# Side-chain swaps in a minibinder against turbot protein S100

The target was protein S100 from Scophthalmus maximus.

Target sequence: MDQCTTSEIALFNAAKIFNEYAAKEGDSEHLSKNELKSLLKKEFPNLMQCSNDPAAIDQIMETLDQNQDKKVDFMEYSLMLITMTQVCKLVMDSCQKPNK

Starting minibinder: SSFKSVLREAIRALENGESLKSVGERLQREAKRVDATSYQRLMLIFFALVFLNIAAFAKGGEDSEEDVEFAKSMLEKRLNQ

Here is the predicted structure of the unmutated complex.
Amino acid sequence: MDQCTTSEIALFNAAKIFNEYAAKEGDSEHLSKNELKSLLKKEFPNLMQCSNDPAAIDQIMETLDQNQDKKVDFMEYSLMLITMTQVCKLVMDSCQKPNK
Amino acid sequence: SSFKSVLREAIRALENGESLKSVGERLQREAKRVDATSYQRLMLIFFALVFLNIAAFAKGGEDSEEDVEFAKSMLEKRLNQ
């Protein structure tokens, strides 16, 4: 779409990614633990590459699963994205002098 | 708050010479225990992942002063929000 702004593309892509991973197993409106793991490893590989420990993914899942149904809906996924965005902003703000 | 205590303790640990790896592991453990909102707990988990990534790519297995100051700055900026 040649009329979409960078911000609009970013928002549409965030929603599209959720839909793609949630559709892989039965309930297309939620991410299972396996779908969340796949999403994090495929879409955030640089963040996840040094944590092959399933404990980190378990912690993320347990934290996102606010209603304790062992699934993550779009609103809970959005909490993860907002949190990651704030961490990215803290990284940017803390990187006053680019390293090597 | 319990969340802010965790941040202050992590900053102190870095100032005392604890490695980024050790502090990252501390943040990950505290995310499980802390009395905090889901947002705050997720933030500790992601801080931990950032610190562990920096430590994994440290040349010679030793944290640079620049990386330690970067990590401290992240924690301090969040603490002051």

Every structure and every change in binding described here was predicted by computation, not measured.

## Phe46Tyr and Gln81Asn

The first candidate combined Phe46Tyr with Gln81Asn. The binder's Phe46, in helix 3, nestled among the target's Leu47, Ile60, Met80, Thr83 and Met84, while its loop residue Gln81 hydrogen-bonded to target Gln86.

With these swaps, predicted affinity fell sharply, and the starting design remained the parent sequence. No reliable complex emerged. Burying a hydroxyl in a largely nonpolar pocket may have been costly, though the shorter Asn81 could also have lost its hydrogen bond.

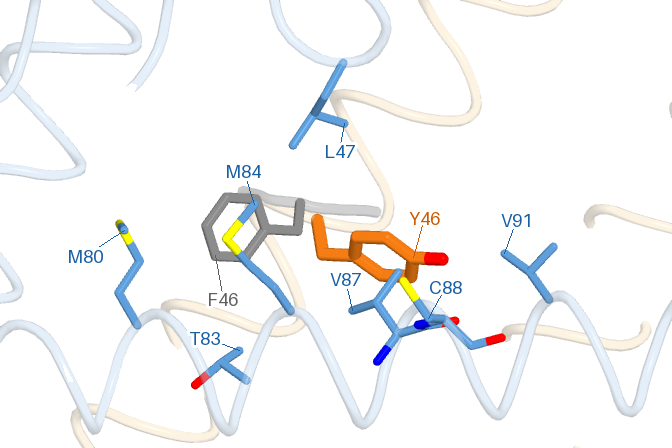
Phe46Tyr overlaid on the earlier pose near target Leu47, Met80 and Met84, with the old side chain gray, the new one orange and target residues blue. Throughout, dashed lines are the polar contacts of just the one model drawn; only those that persist from model to model count as bonds in the text.

## Gln28Thr and Met43Asn

In binder helix 2, Gln28 hydrogen-bonded to target Gln59, partly through backbone. In helix 3, Met43 lay against target Gln86.

After Gln28Thr and Met43Asn, modelled binding deteriorated severely, and both were dropped. The binder could not be placed with confidence. Asparagine offers less nonpolar surface than methionine, and both new residues suit helices less well, so either could have contributed.

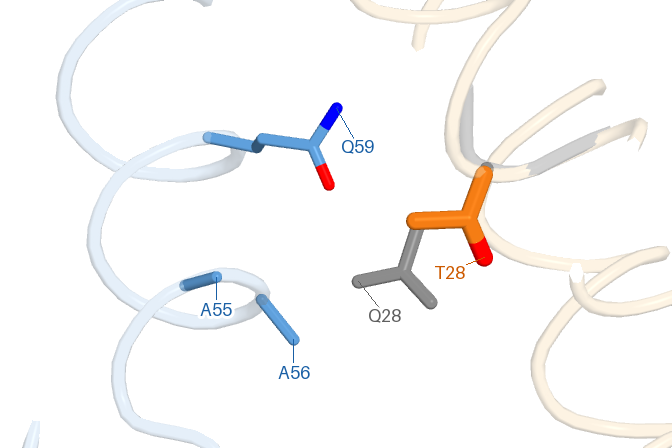
Gln28Thr overlaid on the earlier pose beside target Ala55, Ala56 and Gln59.

## Gln28Leu and Glu66Ala

This candidate replaced the binder's Gln28, the partner of target Gln59, and its Glu66, which only grazed target Lys97 from helix 4.

Gln28Leu with Glu66Ala seemed to enhance predicted affinity, and this became the parent sequence. Leu28 kept only the backbone hydrogen bond to Gln59, and Ala66 made no lasting contact. The contacts did not explain the gain, although leucine and alanine both favor helices and may have steadied the binder.

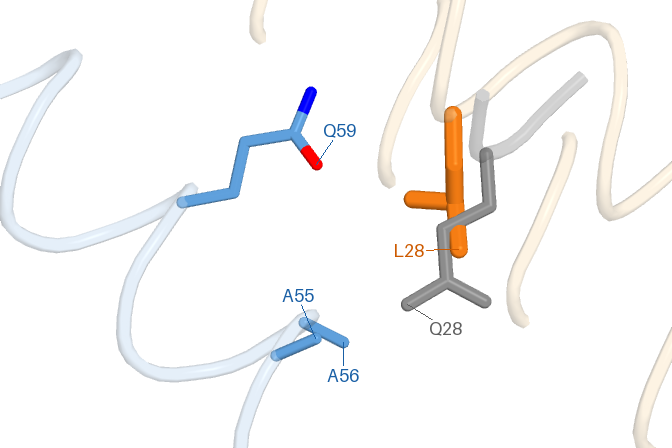
Gln28Leu beside target Ala55, Ala56 and Gln59.

## Glu65Asp and Phe70Met

Both swaps fell in binder helix 4. Glu65 had no persistent target contact, whereas Phe70 rested on the target's Val91, Ser94 and Cys95.

Next to the parent sequence, this candidate was predicted to bind better, and both swaps were carried forward. Asp65 stayed clear of the target, and Met70 kept Ser94 and Cys95 but lost Val91. A flexible chain may have fitted the end of this target helix better than a rigid ring, though neither swap was tested alone.

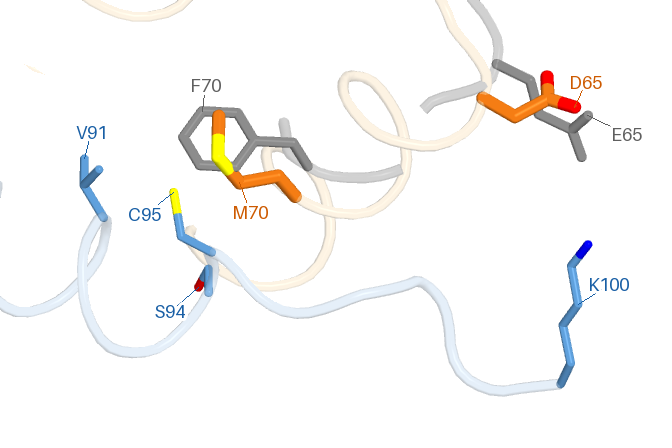
Phe70Met and Glu65Asp with target Val91, Ser94, Cys95 and Lys100.

## Arg41Leu and Leu49Tyr

In binder helix 3, Arg41 leaned on target Thr63, and Leu49 met target Leu47.

With Arg41Leu and Leu49Tyr, computed affinity dropped steeply, so the parent sequence stood. No dependable pose was found. Tyrosine may have been too bulky for a snug leucine-to-leucine contact, or removing arginine's charge may have mattered.

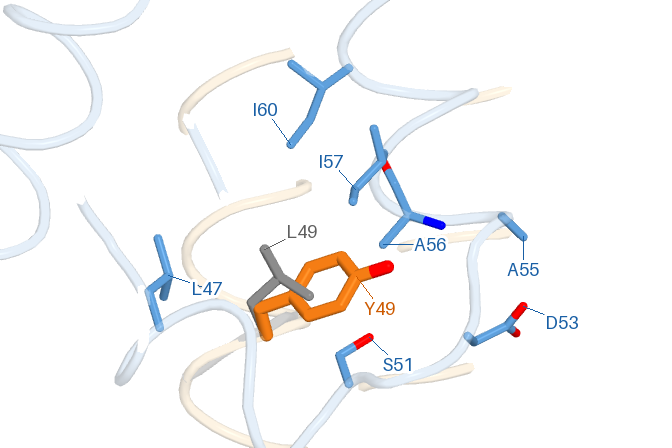
Leu49Tyr overlaid on the earlier pose near target Leu47, Ala56 and Ile60.

## Met74Gln and Arg78Val

The binder's Met74, in helix 4, covered target Leu90 and Val91 and shared a backbone hydrogen bond with Ser94. One turn along, Arg78 brushed Leu90.

For Met74Gln with Arg78Val, predicted binding worsened greatly, and neither was kept. Gln74 still reached Leu90 and Val91 but lost the hydrogen bond, and Val78 only skimmed Leu90. The binder's Ser73, Lys77 and Gln81 lost interactions with target Ser94, Asp93 and Gln86, respectively. A polar amide on a nonpolar patch, or a β-branched valine in the helix, may have unseated this segment.

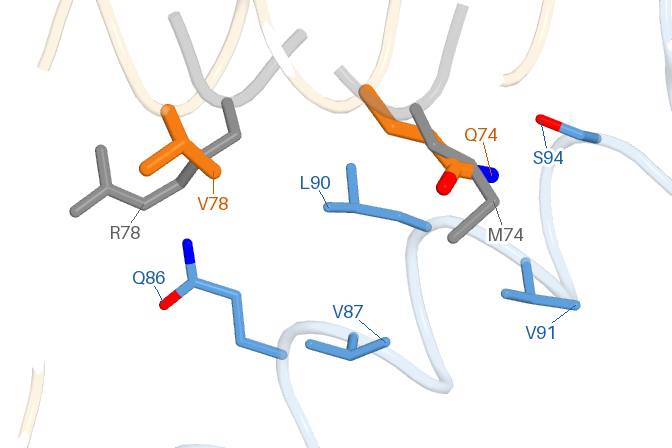
Met74Gln and Arg78Val facing target Leu90, Val91 and Ser94.

## Tyr39Phe and Phe46His

The binder's Tyr39, in helix 3, lay over target Leu79 and Thr83. Its Phe46 filled the pocket around target Met80 and Met84, by now also reaching Val87.

Tyr39Phe with Phe46His appeared to diminish predicted affinity drastically, and the pair was discarded. The model gave no trustworthy complex. Tyr39Phe removed only a hydroxyl, so the likelier cause was histidine's smaller, polar ring in a greasy pocket.

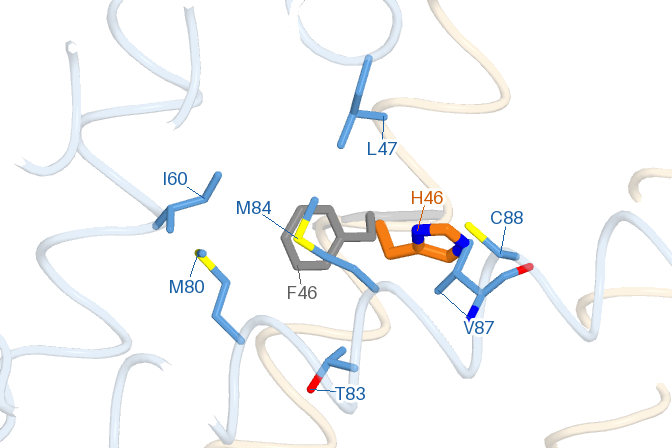
Phe46His overlaid on the earlier pose among target Leu47, Ile60, Met80, Met84 and Val87.

## Phe46Val and Phe47His

This candidate changed two adjacent binder rings: Phe46 in the target's pocket, and Phe47, which touched target Leu90.

Compared with the parent sequence, it was expected to bind far worse, and it was set aside. Its placement was uncertain. Valine is nonpolar but would probably leave much of the pocket empty, while histidine would offer Leu90 a more polar partner.

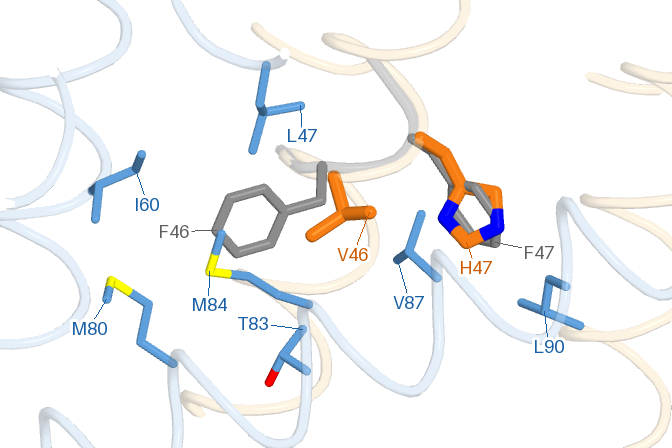
Phe46Val and Phe47His overlaid on the earlier pose near target Leu47, Met80, Met84 and Leu90.

## Phe46His and Lys77Gln

Here Phe46His, at the same pocket, was paired with Lys77Gln. The binder's Lys77, in helix 4, stretched across target Leu90 and Asp93.

With this pair, modelled affinity plunged, leaving the parent sequence unchanged. No convincing pose formed. Glutamine removed a positive charge near Asp93, but every candidate lacking Phe46 had fared this way, which suggested that the pocket favored a large, wholly nonpolar ring.

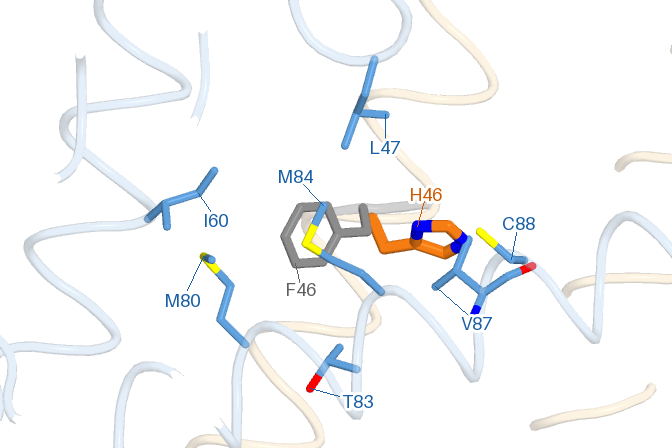
Phe46His overlaid on the earlier pose, surrounded by target Leu47, Ile60, Met80 and Thr83.

## Ala56Ser and Ala66Glu

The binder's Ala56, in helix 3, sat against target Cys50. Ala66 had no regular target contact, and Ala66Glu restored the starting residue.

Under these swaps, computed binding deteriorated markedly, and both were rejected. Neither Ser56 nor Glu66 held a target contact. Binder Asn53 also left target Cys50, binder Val50 left target Val91, and binder Gln81 lost its bond to Gln86. Serine's hydroxyl may have disturbed a close nonpolar fit, while the reversion may have undone an earlier benefit.

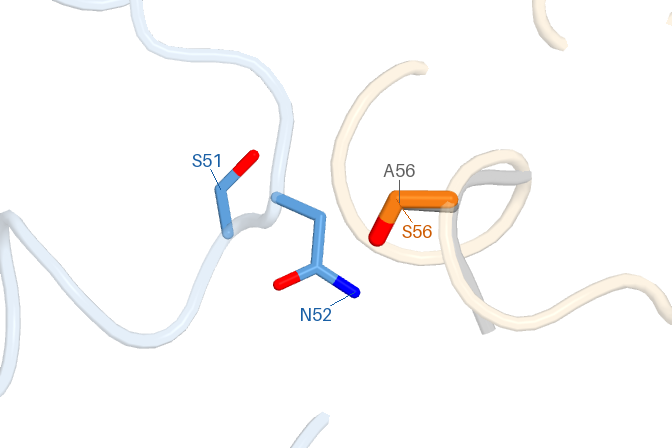
Ala56Ser near target Ser51 and Asn52, with the old binder overlaid on the new pose.

## Ser73Thr and Met74Leu

The binder's Ser73, in helix 4, touched and hydrogen-bonded to target Ser94. Met74 covered target Leu90 and Val91, with a backbone bond to Ser94.

Ser73Thr with Met74Leu seemed to leave predicted affinity about intact, and the parent sequence was retained. Leu74 reproduced methionine's contacts, while Thr73 touched Ser94 without bonding to it. Binder Phe47 and Arg78 gained packing against target Val87 and Leu90, respectively, but Gln81 lost its bond to Gln86. Gains and losses may have cancelled, with leucine a fair nonpolar substitute.

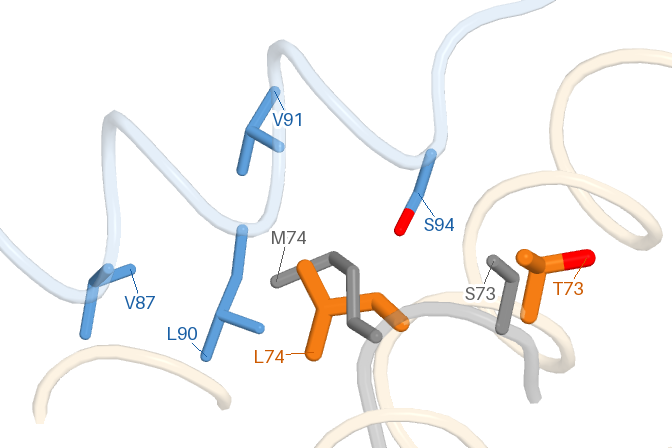
Met74Leu and Ser73Thr beside target Val87, Leu90, Val91 and Ser94.

## Ser38Thr and Ser73Arg

Two binder serines changed. Ser38, in helix 3, hydrogen-bonded to target Gln66, and Ser73 did the same with target Ser94.

Next to the parent sequence, this candidate bound better in the prediction and took its place. Thr38 kept the Gln66 bond and added contacts with target Thr63 and Leu79, plausibly through its extra methyl group. Arg73 lay along Ser94 and hydrogen-bonded to its backbone. Either swap could have supplied the gain.

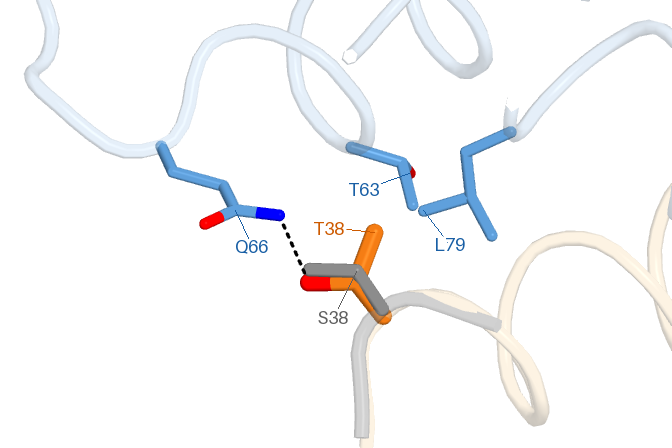
Ser38Thr with target Thr63, Gln66 and Leu79.

## Lys72Arg and Arg78Glu

In binder helix 4, Lys72 had no stable target contact, and Arg78 made only glancing contact with target Leu90.

With Lys72Arg and Arg78Glu, expected affinity fell a long way, and the candidate was dropped. No credible complex was obtained. The old contacts were too sparse to explain this, and the result could not be assigned to either swap.

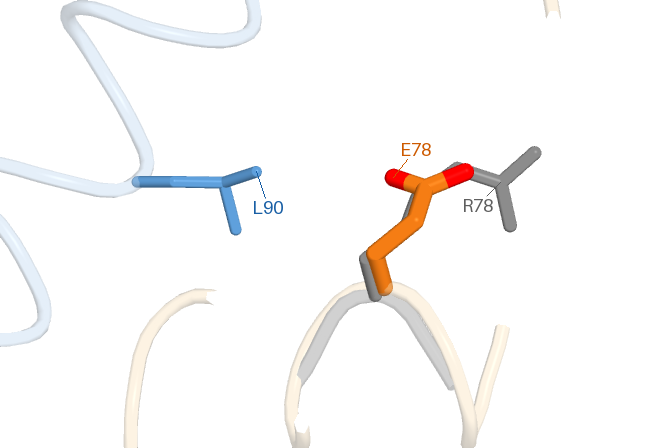
Arg78Glu overlaid on the earlier pose beside target Leu90.

## Thr38Pro and Arg73Ser

The binder's Thr38 touched target Thr63 and Leu79 and bonded to Gln66, while Arg73 held the backbone of target Ser94.

After Thr38Pro and Arg73Ser, predicted binding declined heavily, so Thr38 and Arg73 stayed. The binder found no well-defined position. Ser73 had been compatible with earlier complexes, which cast more suspicion on proline, a residue that lacks the hydroxyl and can distort a helix.

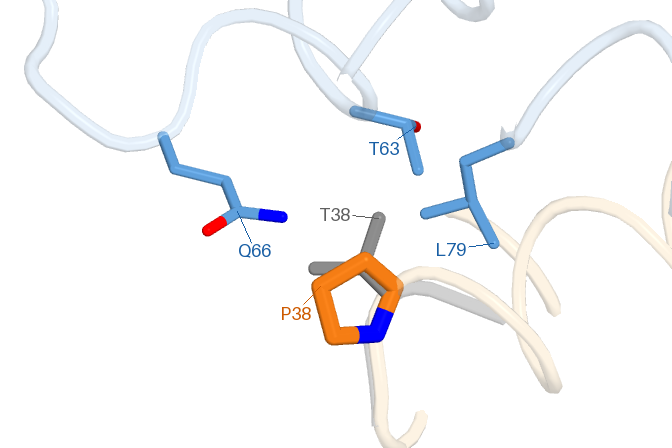
Thr38Pro overlaid on the earlier pose near target Thr63, Gln66 and Leu79.

## Ala31Thr and Met70Ser

The binder's Ala31, in helix 2, was just within reach of target Gln59. Its Met70 rested on target Ser94 and Cys95.

Ala31Thr with Met70Ser appeared to diminish modelled affinity, and neither was adopted. Thr31 gained a hydrogen bond to Gln59, but Ser70 retained only Cys95. An exposed hydrogen bond competes with water and may not have repaid the loss of methionine's packing.

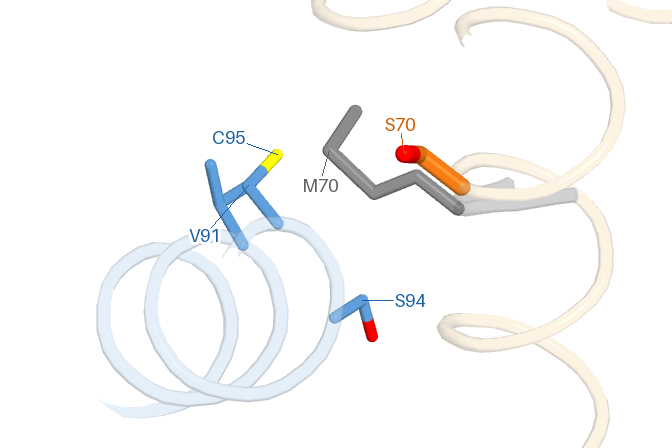
Met70Ser beside target Val91, Ser94 and Cys95.

## Leu52Arg and Arg78Glu

Both old binder residues were peripheral: Leu52, in helix 3, grazed target Cys50, and Arg78 grazed target Leu90.

Against the parent sequence, this candidate was computed to bind better, and both swaps were carried forward. Arg52 extended over target Cys50 and Ser51, and Glu78 hydrogen-bonded to target Gln86, although binder Phe46 lost touch with Val87. Long polar side chains probably suited these edges of the interface. Arg78Glu had fared very differently alongside Lys72Arg, so its effect could not be judged apart from its companion.

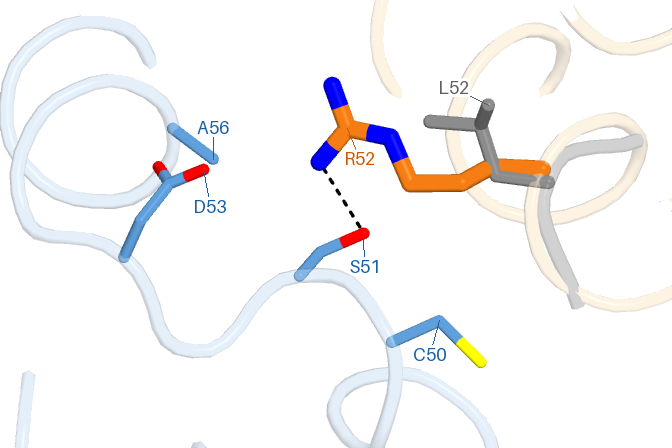
Leu52Arg near target Cys50, Ser51, Asp53 and Ala56.

## Ser22Thr and Phe51Ser

Neither the binder's Ser22, in helix 2, nor its Phe51, in helix 3, was in sustained contact with the target.

With Ser22Thr and Phe51Ser, predicted affinity dropped sharply, and the parent sequence was kept. The new residues also stayed off the target, yet binder Arg73 and Glu78 lost their hydrogen bonds, and Lys77 left target Asp93. The effect was presumably indirect: Phe51 may have braced the binder's core and so positioned helix 4.

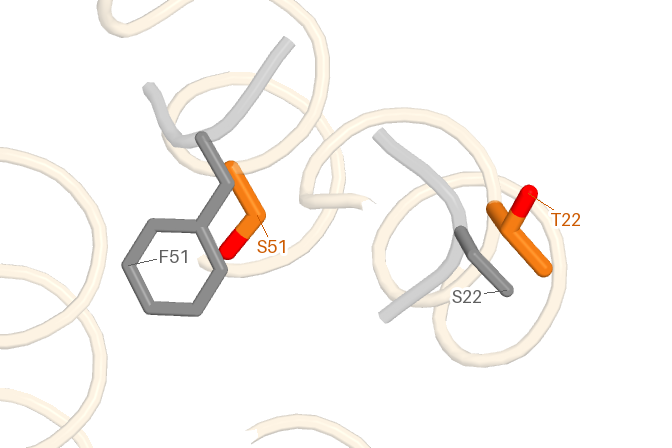
Ser22Thr and Phe51Ser, with no target residue close enough to be drawn.

## Thr38Tyr and Met74Tyr

The binder's Thr38 fitted against target Thr63, Gln66 and Leu79. Its Met74 lay on target Leu90 and Val91, with the backbone bond to Ser94.

With tyrosine at both positions, modelled binding deteriorated greatly, and the swaps were abandoned. No pose could be trusted. Either ring may have crowded a site that had accommodated smaller side chains.

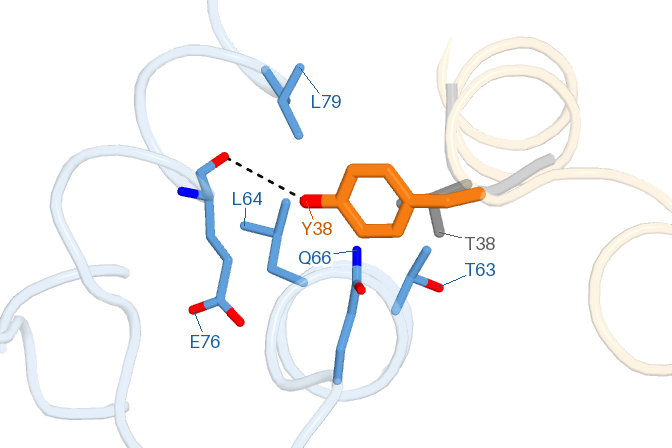
Thr38Tyr among target Thr63, Leu64, Gln66, Glu76 and Leu79.

## Ala56Asn and Met74Glu

This candidate altered the binder's Ala56, which abutted target Cys50, and Met74, which spanned target Leu90 and Val91 and bonded to Ser94.

Ala56Asn with Met74Glu seemed to reduce predicted affinity severely, and neither was kept. Asn56 merely brushed target Gln49, and Glu74 retained only Leu90. Binder Met70 lost Cys95 and Arg73 lost Ser94, although binder Phe46 and Val50 gained contact with target Val87. As in earlier candidates, polar groups at these nonpolar contacts probably shifted the binder.

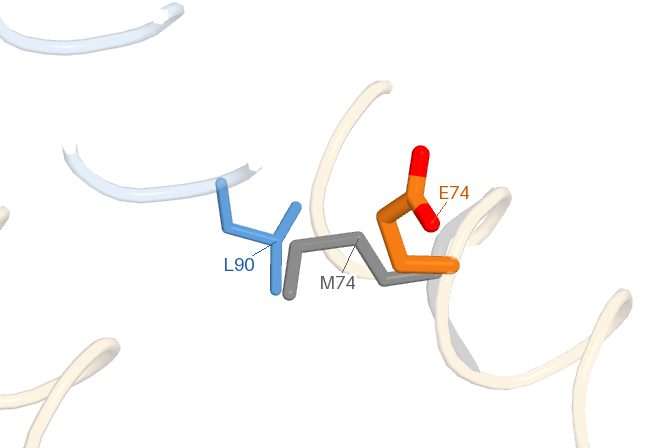
Met74Glu beside target Leu90, with the old binder overlaid on the new pose.

## The resulting design

The best design arose from the Leu52Arg and Arg78Glu candidate and also carried Gln28Leu, Ser38Thr, Glu65Asp, Glu66Ala, Phe70Met and Ser73Arg. It was predicted to bind far better than the starting design, with a confidently modelled interface.

Final sequence: SSFKSVLREAIRALENGESLKSVGERLLREAKRVDATTYQRLMLIFFALVFRNIAAFAKGGEDSDADVEMAKRMLEKELNQ

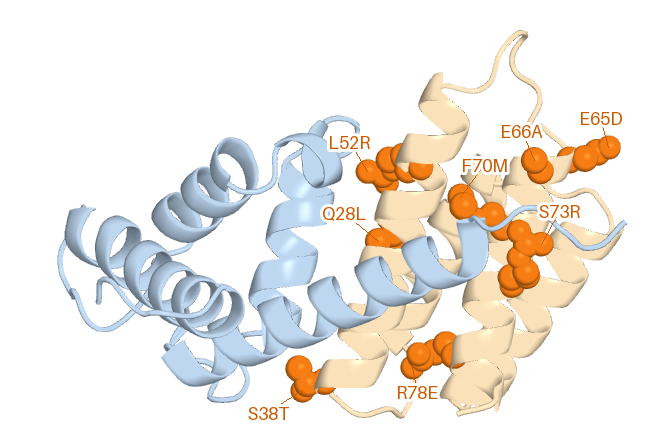
The whole final complex, with the target pale blue, the binder pale orange and side chains that differ from the start as orange spheres.

## What this target wanted from a binder

The predictions favored a nonpolar center on binder helix 3, with phenylalanine at position 46 in the pocket of target Leu47, Ile60, Met80, Thr83 and Met84. The binder's Tyr39, Leu42, Met43, Ile45, Phe47 and Leu49 extended that surface, and Asn53 hydrogen-bonded to the backbone of target Asn46 and Leu47. Small side chains suited two flanking binder positions: threonine at 38 and alanine at 56.

On binder helix 4, they favored methionine or leucine at 74, over target Leu90 and Val91, and methionine at 70, beside Cys95. Long, charged residues suited the rim, with binder Arg52 at target Cys50 and Ser51, Arg73 at Ser94, Lys77 at Asp93 and Glu78 at Gln86.

Because swaps came in pairs, these preferences remained inferences. The predictions argued against replacing binder Phe46, putting polar groups at 56 or 74, adding tyrosine at 38, 49 or 74, placing proline at 38, and shrinking a residue such as Phe51 that may support the fold without touching the target.